Fitting a nanobody to the helices of a NIPSNAP protein

How do you cover a greasy patch that has charged residues all around it? A binder has to shield methionine, leucine and alanine from water while giving the neighboring acids and arginines suitable partners, because burying an unpaired charge is costly. That is the problem posed by a mostly helical site on a NIPSNAP family protein from Rhodobacterales.

The binder here is a nanobody. None of its variants was made or tested, so every structure and outcome is a computed prediction.

The target sequence is: MLTCIIQYQIAHHKRAQFQTYARMWGEAIPRNGAELRGYFAPHEGSATLGYGIYDIPSLAEYEAYRARLAQDPLARAAFDLARDEQLLIREDRTFLHRIDRA

The starting nanobody is: QVQLVESGGGLVQAGGSLRLSCAASGFTGDVWRMEWYRQAPGKEREGVASISISGHGTRYADSVKGRFTISRDNAKNTVYLQMNSLKPEDTAVYYCNVLSYSRRDGLSSYWGQGTQVTVSA

In silico complex, binder last:
């Protein structure tokens, strides 16, 4: 099981657009087979740093997941929103494995 | 209830101008894009112009670039299409299309009834 952490640098004055974007992904991610942990917007400290976090069994499943996203109209709408609003200055995706407590 | 009302169509001579309006109301979701489409007799409906919710992300069909301008007034919840240098080939029914998203309804597309634009030679 891998955890994907997406770190976003959100463009200035685009908080409302990020909320819509995150809500779209909140539906699109789980319906395409990843387990959404959550989307997170700035509250205190940085005004522009946001996160999307989900789990996926493996990088092989991640490749299959990406293929399903390419056919999902909601995922396409989210991509179009981000492009057309110039919503994201930067998007960094990292795949991590959890270190068990016990 | 979602309502889309187009207006501003009519008959105009080639080279003339028209301004279309689409007043939108009744949305419970996030409107994230508004578009204009047209359909000429015997042809498929085609995209003409689109505008993002901020007004900065605009796109145009190649056939209308430089002649048509899409804009919106967020206070009036209205999208406009300024059509200049009109040609007989622009004759069509013009439709307003609004894209929205909500958790309850998902991604939704709403269409107006259309307004006729006729360009005479």
């Amino acid at each position: 099981m891998l955890t994907c952490i997406i770190q976003y640098q959100i463009a200035h004055h685009k908080r409302a657009q990020f909320q819509t974007y995150a809500r779209m992904w909140g539906e699109a991610i789980p319906r395409n087979g990843a387990e959404l942990r959550g989307y997170f917007a700035p509250h205190e400290g940085s005004a522009t740093l946001g996160y999307g976090i989900y789990d996926i069994p493996s990088l092989a499943e991640y490749e299959a997941y990406r293929a399903r996203l390419a056919q999902d109209p909601l995922a396409r709408a989210a991509f179009d929103l981000a492009r057309d609003e110039q919503l994201l200055i930067r998007e960094d995706r990292t795949f991590l494995h959890r270190i068990d407590r016990a | 209830q979602v309502q889309l009302v187009e207006s501003g169509g009519g008959l105009v001579q080639a080279g003339g101008s028209l301004r279309l309006s689409c007043a939108a109301s009744g949305f419970t979701g996030d409107v994230w894009r508004m578009e204009w489409y047209r359909q000429a007799p015997g042809k498929e409906r085609e995209g003409v112009a689109s505008i993002s919710i901020s007004g900065h992300g605009t796109r145009y069909a190649d056939s209308v670039k430089g002649r048509f301008t899409i804009s919106r007034d967020n206070a009036k919840n209205t999208v406009y299409l300024q059509m200049n240098s009109l040609k007989p080939e622009d004759t069509a029914v013009y439709y307003c299309n609004v894209l929205s998203y909500s958790r309850r309804d998902g991604l939704s597309s709403y269409w107006g009834q259309g307004t006729q634009v006729t360009v005479s030679a």

Residues are numbered sequentially along each chain, not by an antibody scheme. In the starting model, the binder's W32 in CDR1 and its Y101 and L107 in CDR3 cover the target's nonpolar M24, P73, L74, A77 and L81. Binder D30 pairs with target R23, binder R33 and R59 pair with target D84, and CDR2 hydrogen-bonds to target E85. Each round makes a mutation in the current lead, the best design so far.

We begin with Y101W. The binder's tyrosine lies against target R23, M24, E27 and L74, and hydrogen-bonds to E27 and the backbone of R23. Does tryptophan improve recognition of the target? No, predicted recognition is far worse. The variant has no reliable bound arrangement, so its contacts are unknown. The double ring may be too large for this space.

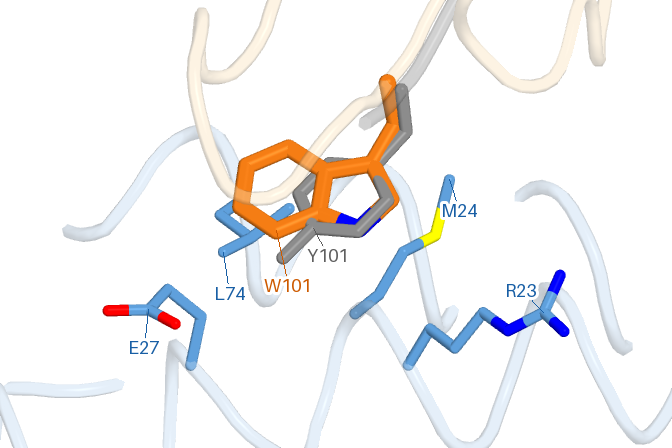
Y101W with target R23, M24, E27 and L74, showing the old side chain in gray, the new one in orange and the target residues in blue. Here and below, any dashes link polar atoms that lie close in one sampled model; the discussion ignores those that don't recur across predictions.

Next is S54R in CDR2, where the serine hydrogen-bonds to target E85 through both its backbone and its side chain. Would you expect arginine to push affinity up or down? Down, and a long way, according to the prediction. No convincing complex emerges. A positive charge near a glutamate sounds attractive, but the loop probably sits too close to the target to admit so much bulk.

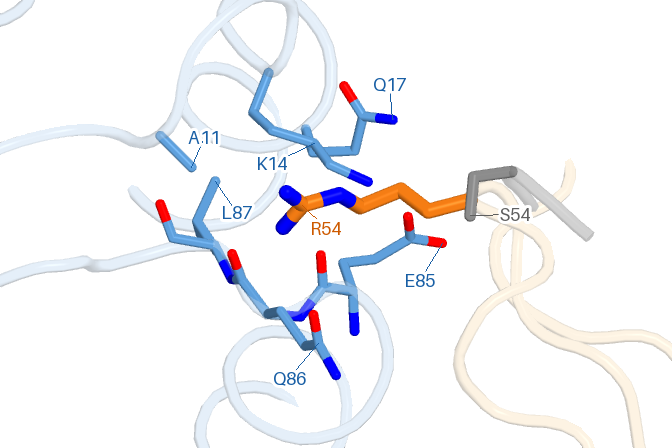
S54R laid onto the earlier design's pose, with nearby target residues including K14, Q17 and E85.

D30N changes a CDR1 aspartate that touches and hydrogen-bonds to target T20 and forms a salt bridge with target R23. Does the neutral amide weaken or strengthen the association? It greatly weakens it in the model, which cannot place the binder with confidence. Lost charge is a tempting explanation, but the contacts do not establish why so small a change costs so much.

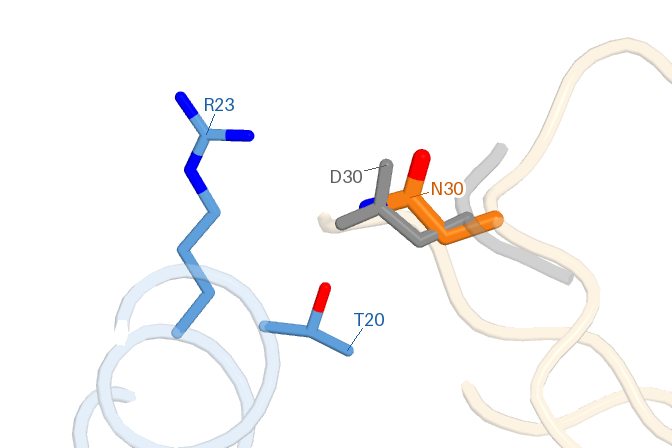
D30N beside target T20 and R23.

D30I replaces the same aspartate, the partner of target T20 and R23, with a branched hydrocarbon. Does this improve recognition? No, it is predicted to worsen. Isoleucine only grazes those two residues, so it seems to give up the polar interactions without fitting snugly in their place.

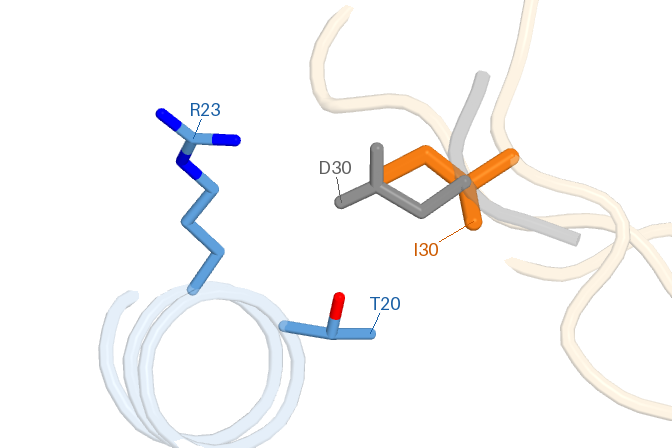
D30I beside target T20 and R23.

Back in CDR2, S52L replaces a serine that rests against target D84 and E85 and hydrogen-bonds to the latter. Which way do you think affinity moves? Sharply down, says the prediction, and the binding geometry becomes uncertain. A small hydroxyl suits a spot beside two carboxylates, whereas leucine likely crowds them and has no side-chain hydrogen bond to offer.

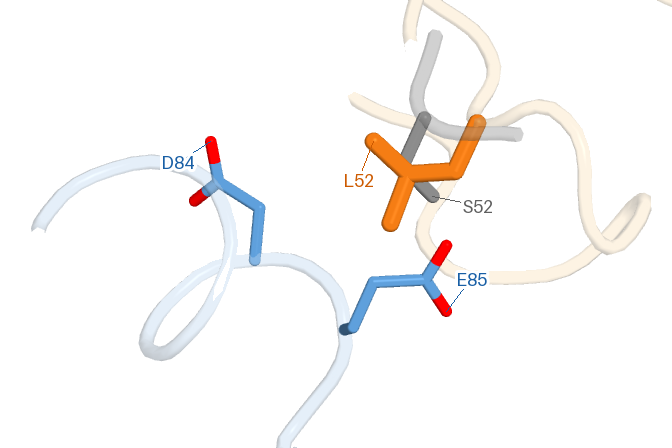
S52L with target D84 and E85.

Y101D puts a short acid in place of the CDR3 ring that spans target R23, M24, E27 and L74. Is the association weaker or stronger? Much weaker, as computed, with no dependable model of the complex. Aspartate could in principle pair with the target's R23, but it probably leaves M24 and L74 uncovered and may repel E27.

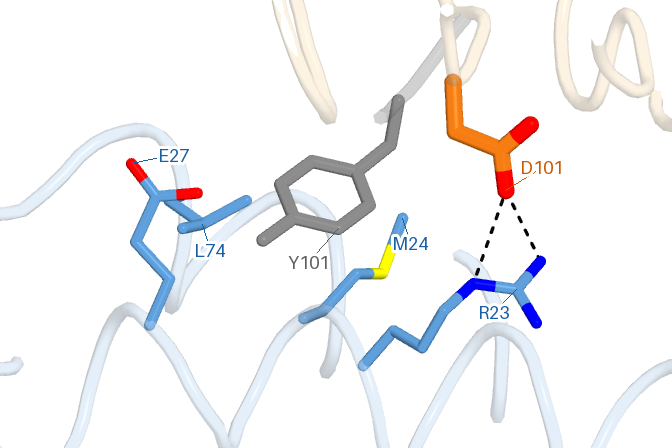
Y101D with target R23, M24, E27 and L74.

Further along CDR3, L107F enlarges a leucine that sits on target P73, L74 and A77. Does an aromatic ring bring better recognition? No, predicted recognition falls steeply, and the binder finds no clear placement. Both side chains are hydrophobic, which suggests that the trouble is size or shape.

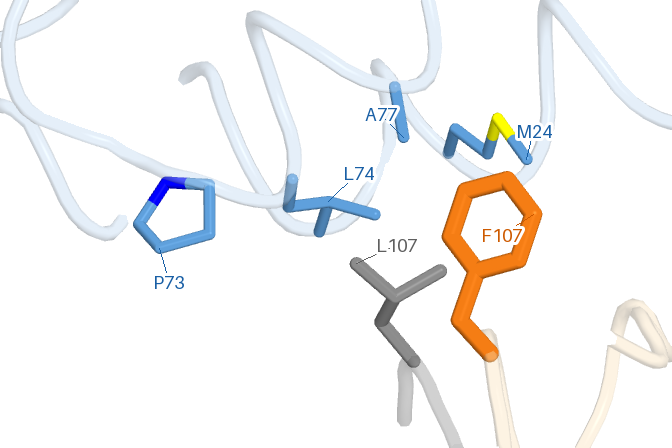
L107F laid onto the earlier design's pose, with target M24, P73, L74 and A77.

Y101F removes the hydroxyl with which the binder's tyrosine hydrogen-bonds to target E27 and the R23 backbone. What is your guess, affinity up or down? Up, in the prediction, and Y101F becomes the current lead. The ring still lies against target R23, M24, E27 and L74, and binder R103 gains a salt bridge to E27. The ring's packing appears to be what matters, and the target's glutamate may be better served by an arginine than by the hydroxyl.

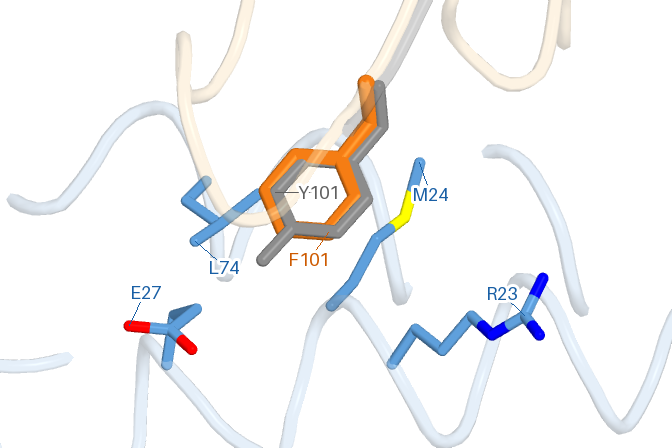
Y101F with target R23, M24, E27 and L74.

L107F now returns on the Y101F background, again replacing the leucine over target P73, L74 and A77. Does it weaken or strengthen the association in this setting? It weakens the modelled association severely, leaving no trustworthy complex. The change at binder position 101 has apparently made no room for a second ring.

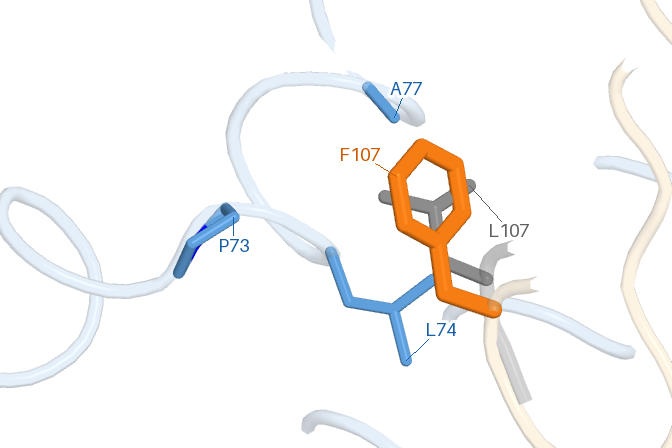
L107F with target P73, L74 and A77.

F101R exchanges the ring lying against target R23, M24, E27 and L74 for a long, positively charged side chain. Does recognition improve? No, it is computed to be far poorer, and the new contacts cannot be read reliably. Arginine might reach the target's E27, but it would also bring a like charge near R23 and make a poor cover for M24 and L74.

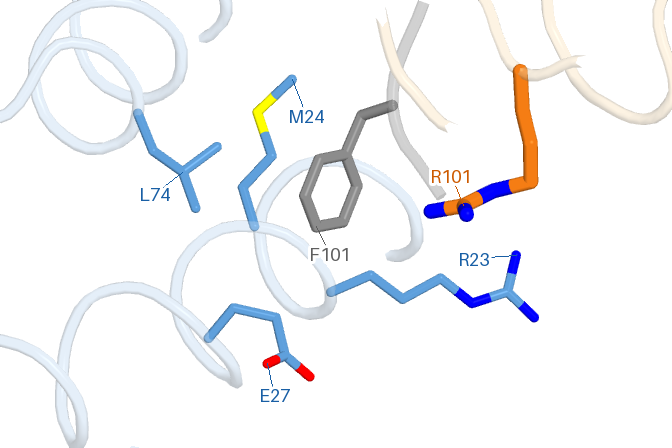
F101R laid onto the earlier design's pose, with target R23, M24, E27 and L74.

L107V shortens the binder leucine that touches target P73, L74 and A77. Would you bet on higher or lower affinity? Far lower, the model says. Valine keeps the contact with L74 but loses P73 and A77. Together with the phenylalanine results, this suggests that the patch needs leucine's particular reach and shape.

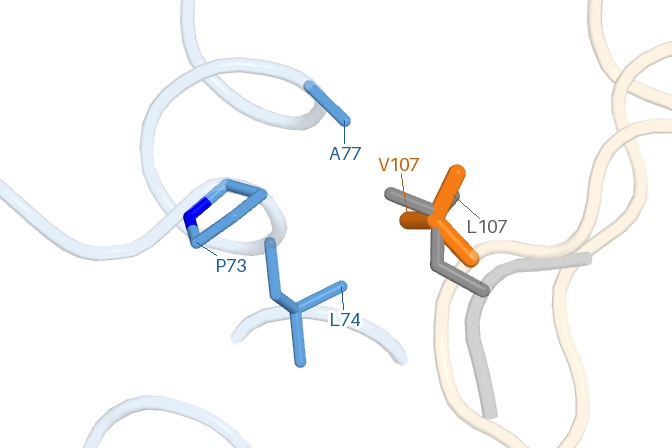
L107V with target P73, L74 and A77.

S54G strips the side chain from the CDR2 serine, whose hydroxyl and backbone both bond to target E85. Does that weaken or strengthen the association? It is predicted to strengthen it, and the current lead becomes Y101F/S54G. Glycine retains the backbone hydrogen bond to E85. The hydroxyl seems dispensable, and glycine's small size and flexibility may let the loop settle more comfortably around the carboxylate.

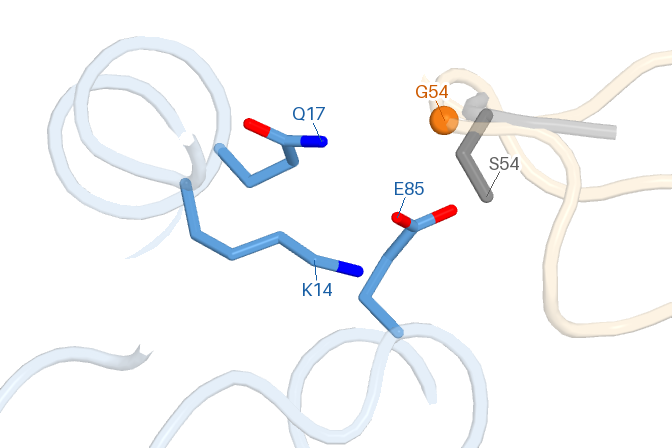
S54G with target K14, Q17 and E85.

Next door, I53Q replaces an isoleucine that, in the current lead, only brushes target Q17, L81 and E85. Does glutamine give better recognition? Yes, predicted recognition improves, making Y101F/S54G/I53Q the current lead. Glutamine rests against target Q17 and T20 and hydrogen-bonds to T20, while the backbone of binder H56 gains a hydrogen bond to target E85. A flexible amide probably suits this polar stretch of helix better than a branched hydrocarbon does.

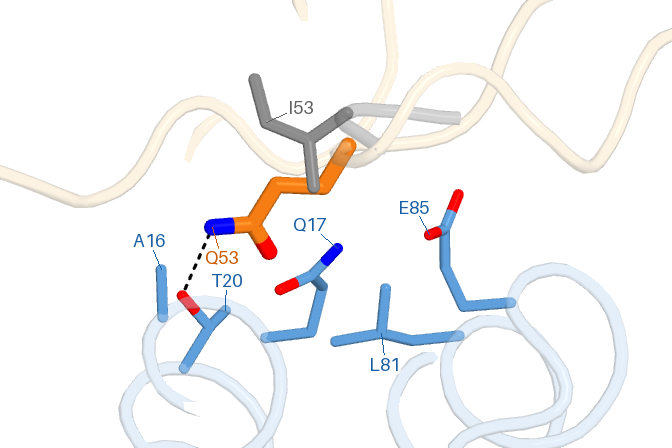
I53Q with target A16, Q17, T20, L81 and E85.

S52H brings an imidazole ring to the position where the binder's serine touches and hydrogen-bonds to target E85. Up or down for affinity, would you say? Down by a wide margin in the prediction, with no well-defined binding mode. Histidine can form hydrogen bonds, yet it fares badly just as leucine did, which points to limited room.

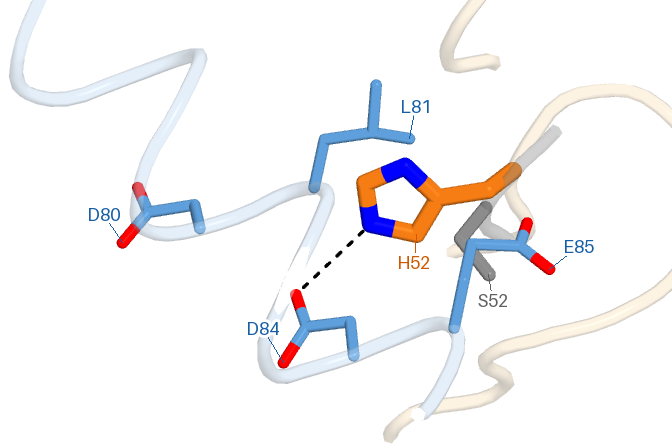
S52H with target D80, L81, D84 and E85.

Q53Y swaps out the binder glutamine that contacts target Q17 and hydrogen-bonds to T20. Does tyrosine loosen or tighten the association? It loosens it greatly, as modelled. Tyrosine lies against target A16 and Q17 and makes a backbone hydrogen bond to E85, but the T20 contact is gone. Binder G55 and H56 also lose their backbone bonds to E85, so the ring likely shifts the loop out of position.

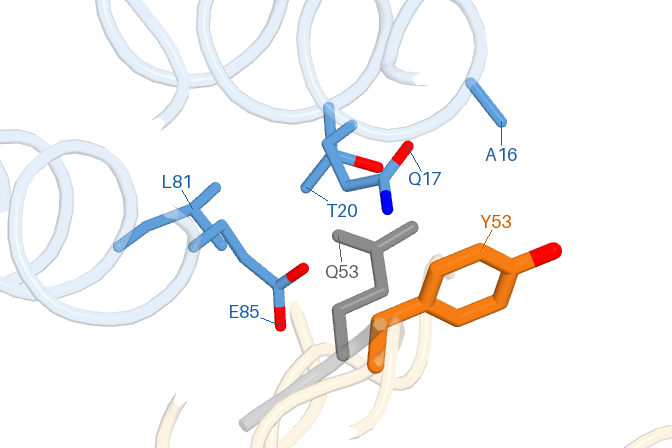
Q53Y with target A16, Q17, T20, L81 and E85.

D30A trims the CDR1 aspartate, still hydrogen-bonded to target T20 and paired with target R23, to a methyl group. Is recognition improved? No, it is predicted to be about the same, and the current lead keeps its aspartate. Alanine touches T20 without either polar interaction, so the salt bridge looks dispensable, at least in this design. The contacts do not explain why asparagine did so badly, although it and isoleucine were tried on the starting sequence.

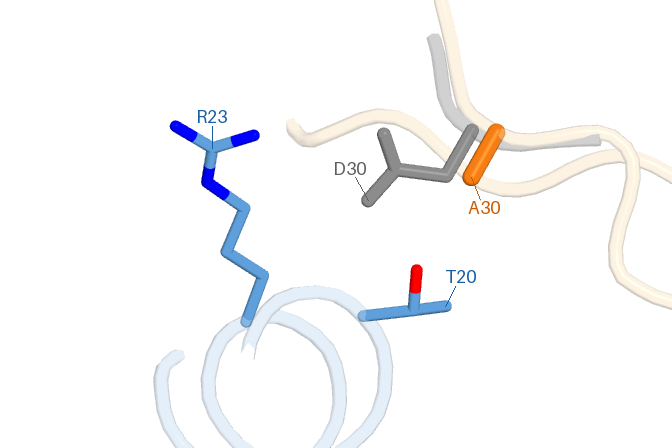
D30A beside target T20 and R23.

G54I adds a branched side chain where the binder's glycine holds target E85 through its backbone. Do you expect affinity to rise or fall? Predicted affinity falls heavily, and no credible bound structure results. As with arginine at this position, bulk probably keeps the loop from closing in on the glutamate.

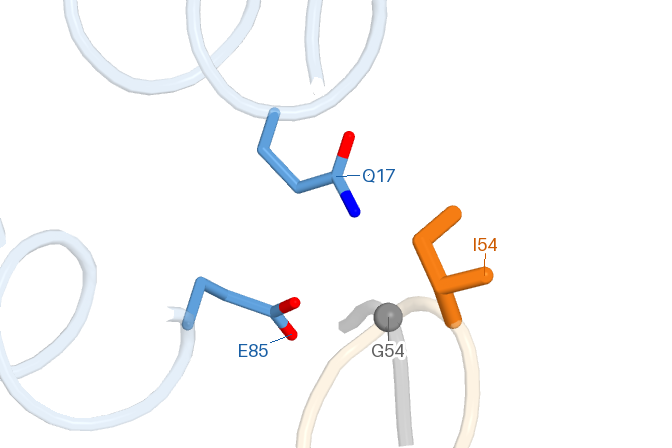
G54I with target Q17 and E85.

The best design overall is I53Q/S54G/Y101F. It is predicted to bind far better than the starting nanobody, and its interface is modelled with confidence.

Its sequence is: QVQLVESGGGLVQAGGSLRLSCAASGFTGDVWRMEWYRQAPGKEREGVASISQGGHGTRYADSVKGRFTISRDNAKNTVYLQMNSLKPEDTAVYYCNVLSFSRRDGLSSYWGQGTQVTVSA

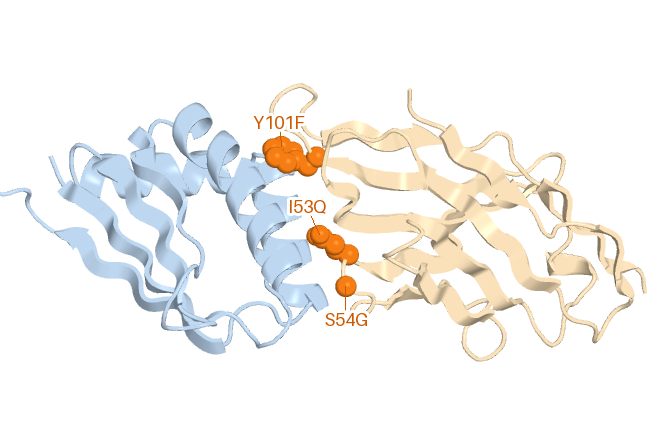
The whole final complex, with the target in pale blue, the binder in pale orange and the side chains changed by I53Q/S54G/Y101F as orange spheres.

So what does this target want from a binder? On its nonpolar patch, the predictions favor closely fitted hydrophobic side chains: phenylalanine at binder position 101 over target M24 and L74, and leucine at 107 over target P73, L74 and A77. They disfavor a larger ring or a charge at 101, and both phenylalanine and valine at 107. Binder W32 also covers target M24 and A77, though it was never varied.

Around target E85, the predictions favor a compact CDR2, with serine at 52 and glycine at 54, so that the serine hydroxyl and the backbone of binder residues 54 to 56 can hold the carboxylate. Glutamine at 53 adds a hydrogen bond to target T20. Bulky side chains at 52 or 54, and tyrosine at 53, are best avoided.

At the edges, binder R33 and R59 meet target D84, although R59 also sits near the like charge of target R83, and binder R103 meets target E27. None of these arginines was mutated, so their worth is unknown. Binder position 30 accepts aspartate or alanine in the final design, while asparagine and isoleucine were unfavorable in the starting one. Overall, the predictions favor getting size and shape to fit first, and they give no support to adding a charge simply because an opposite one lies nearby.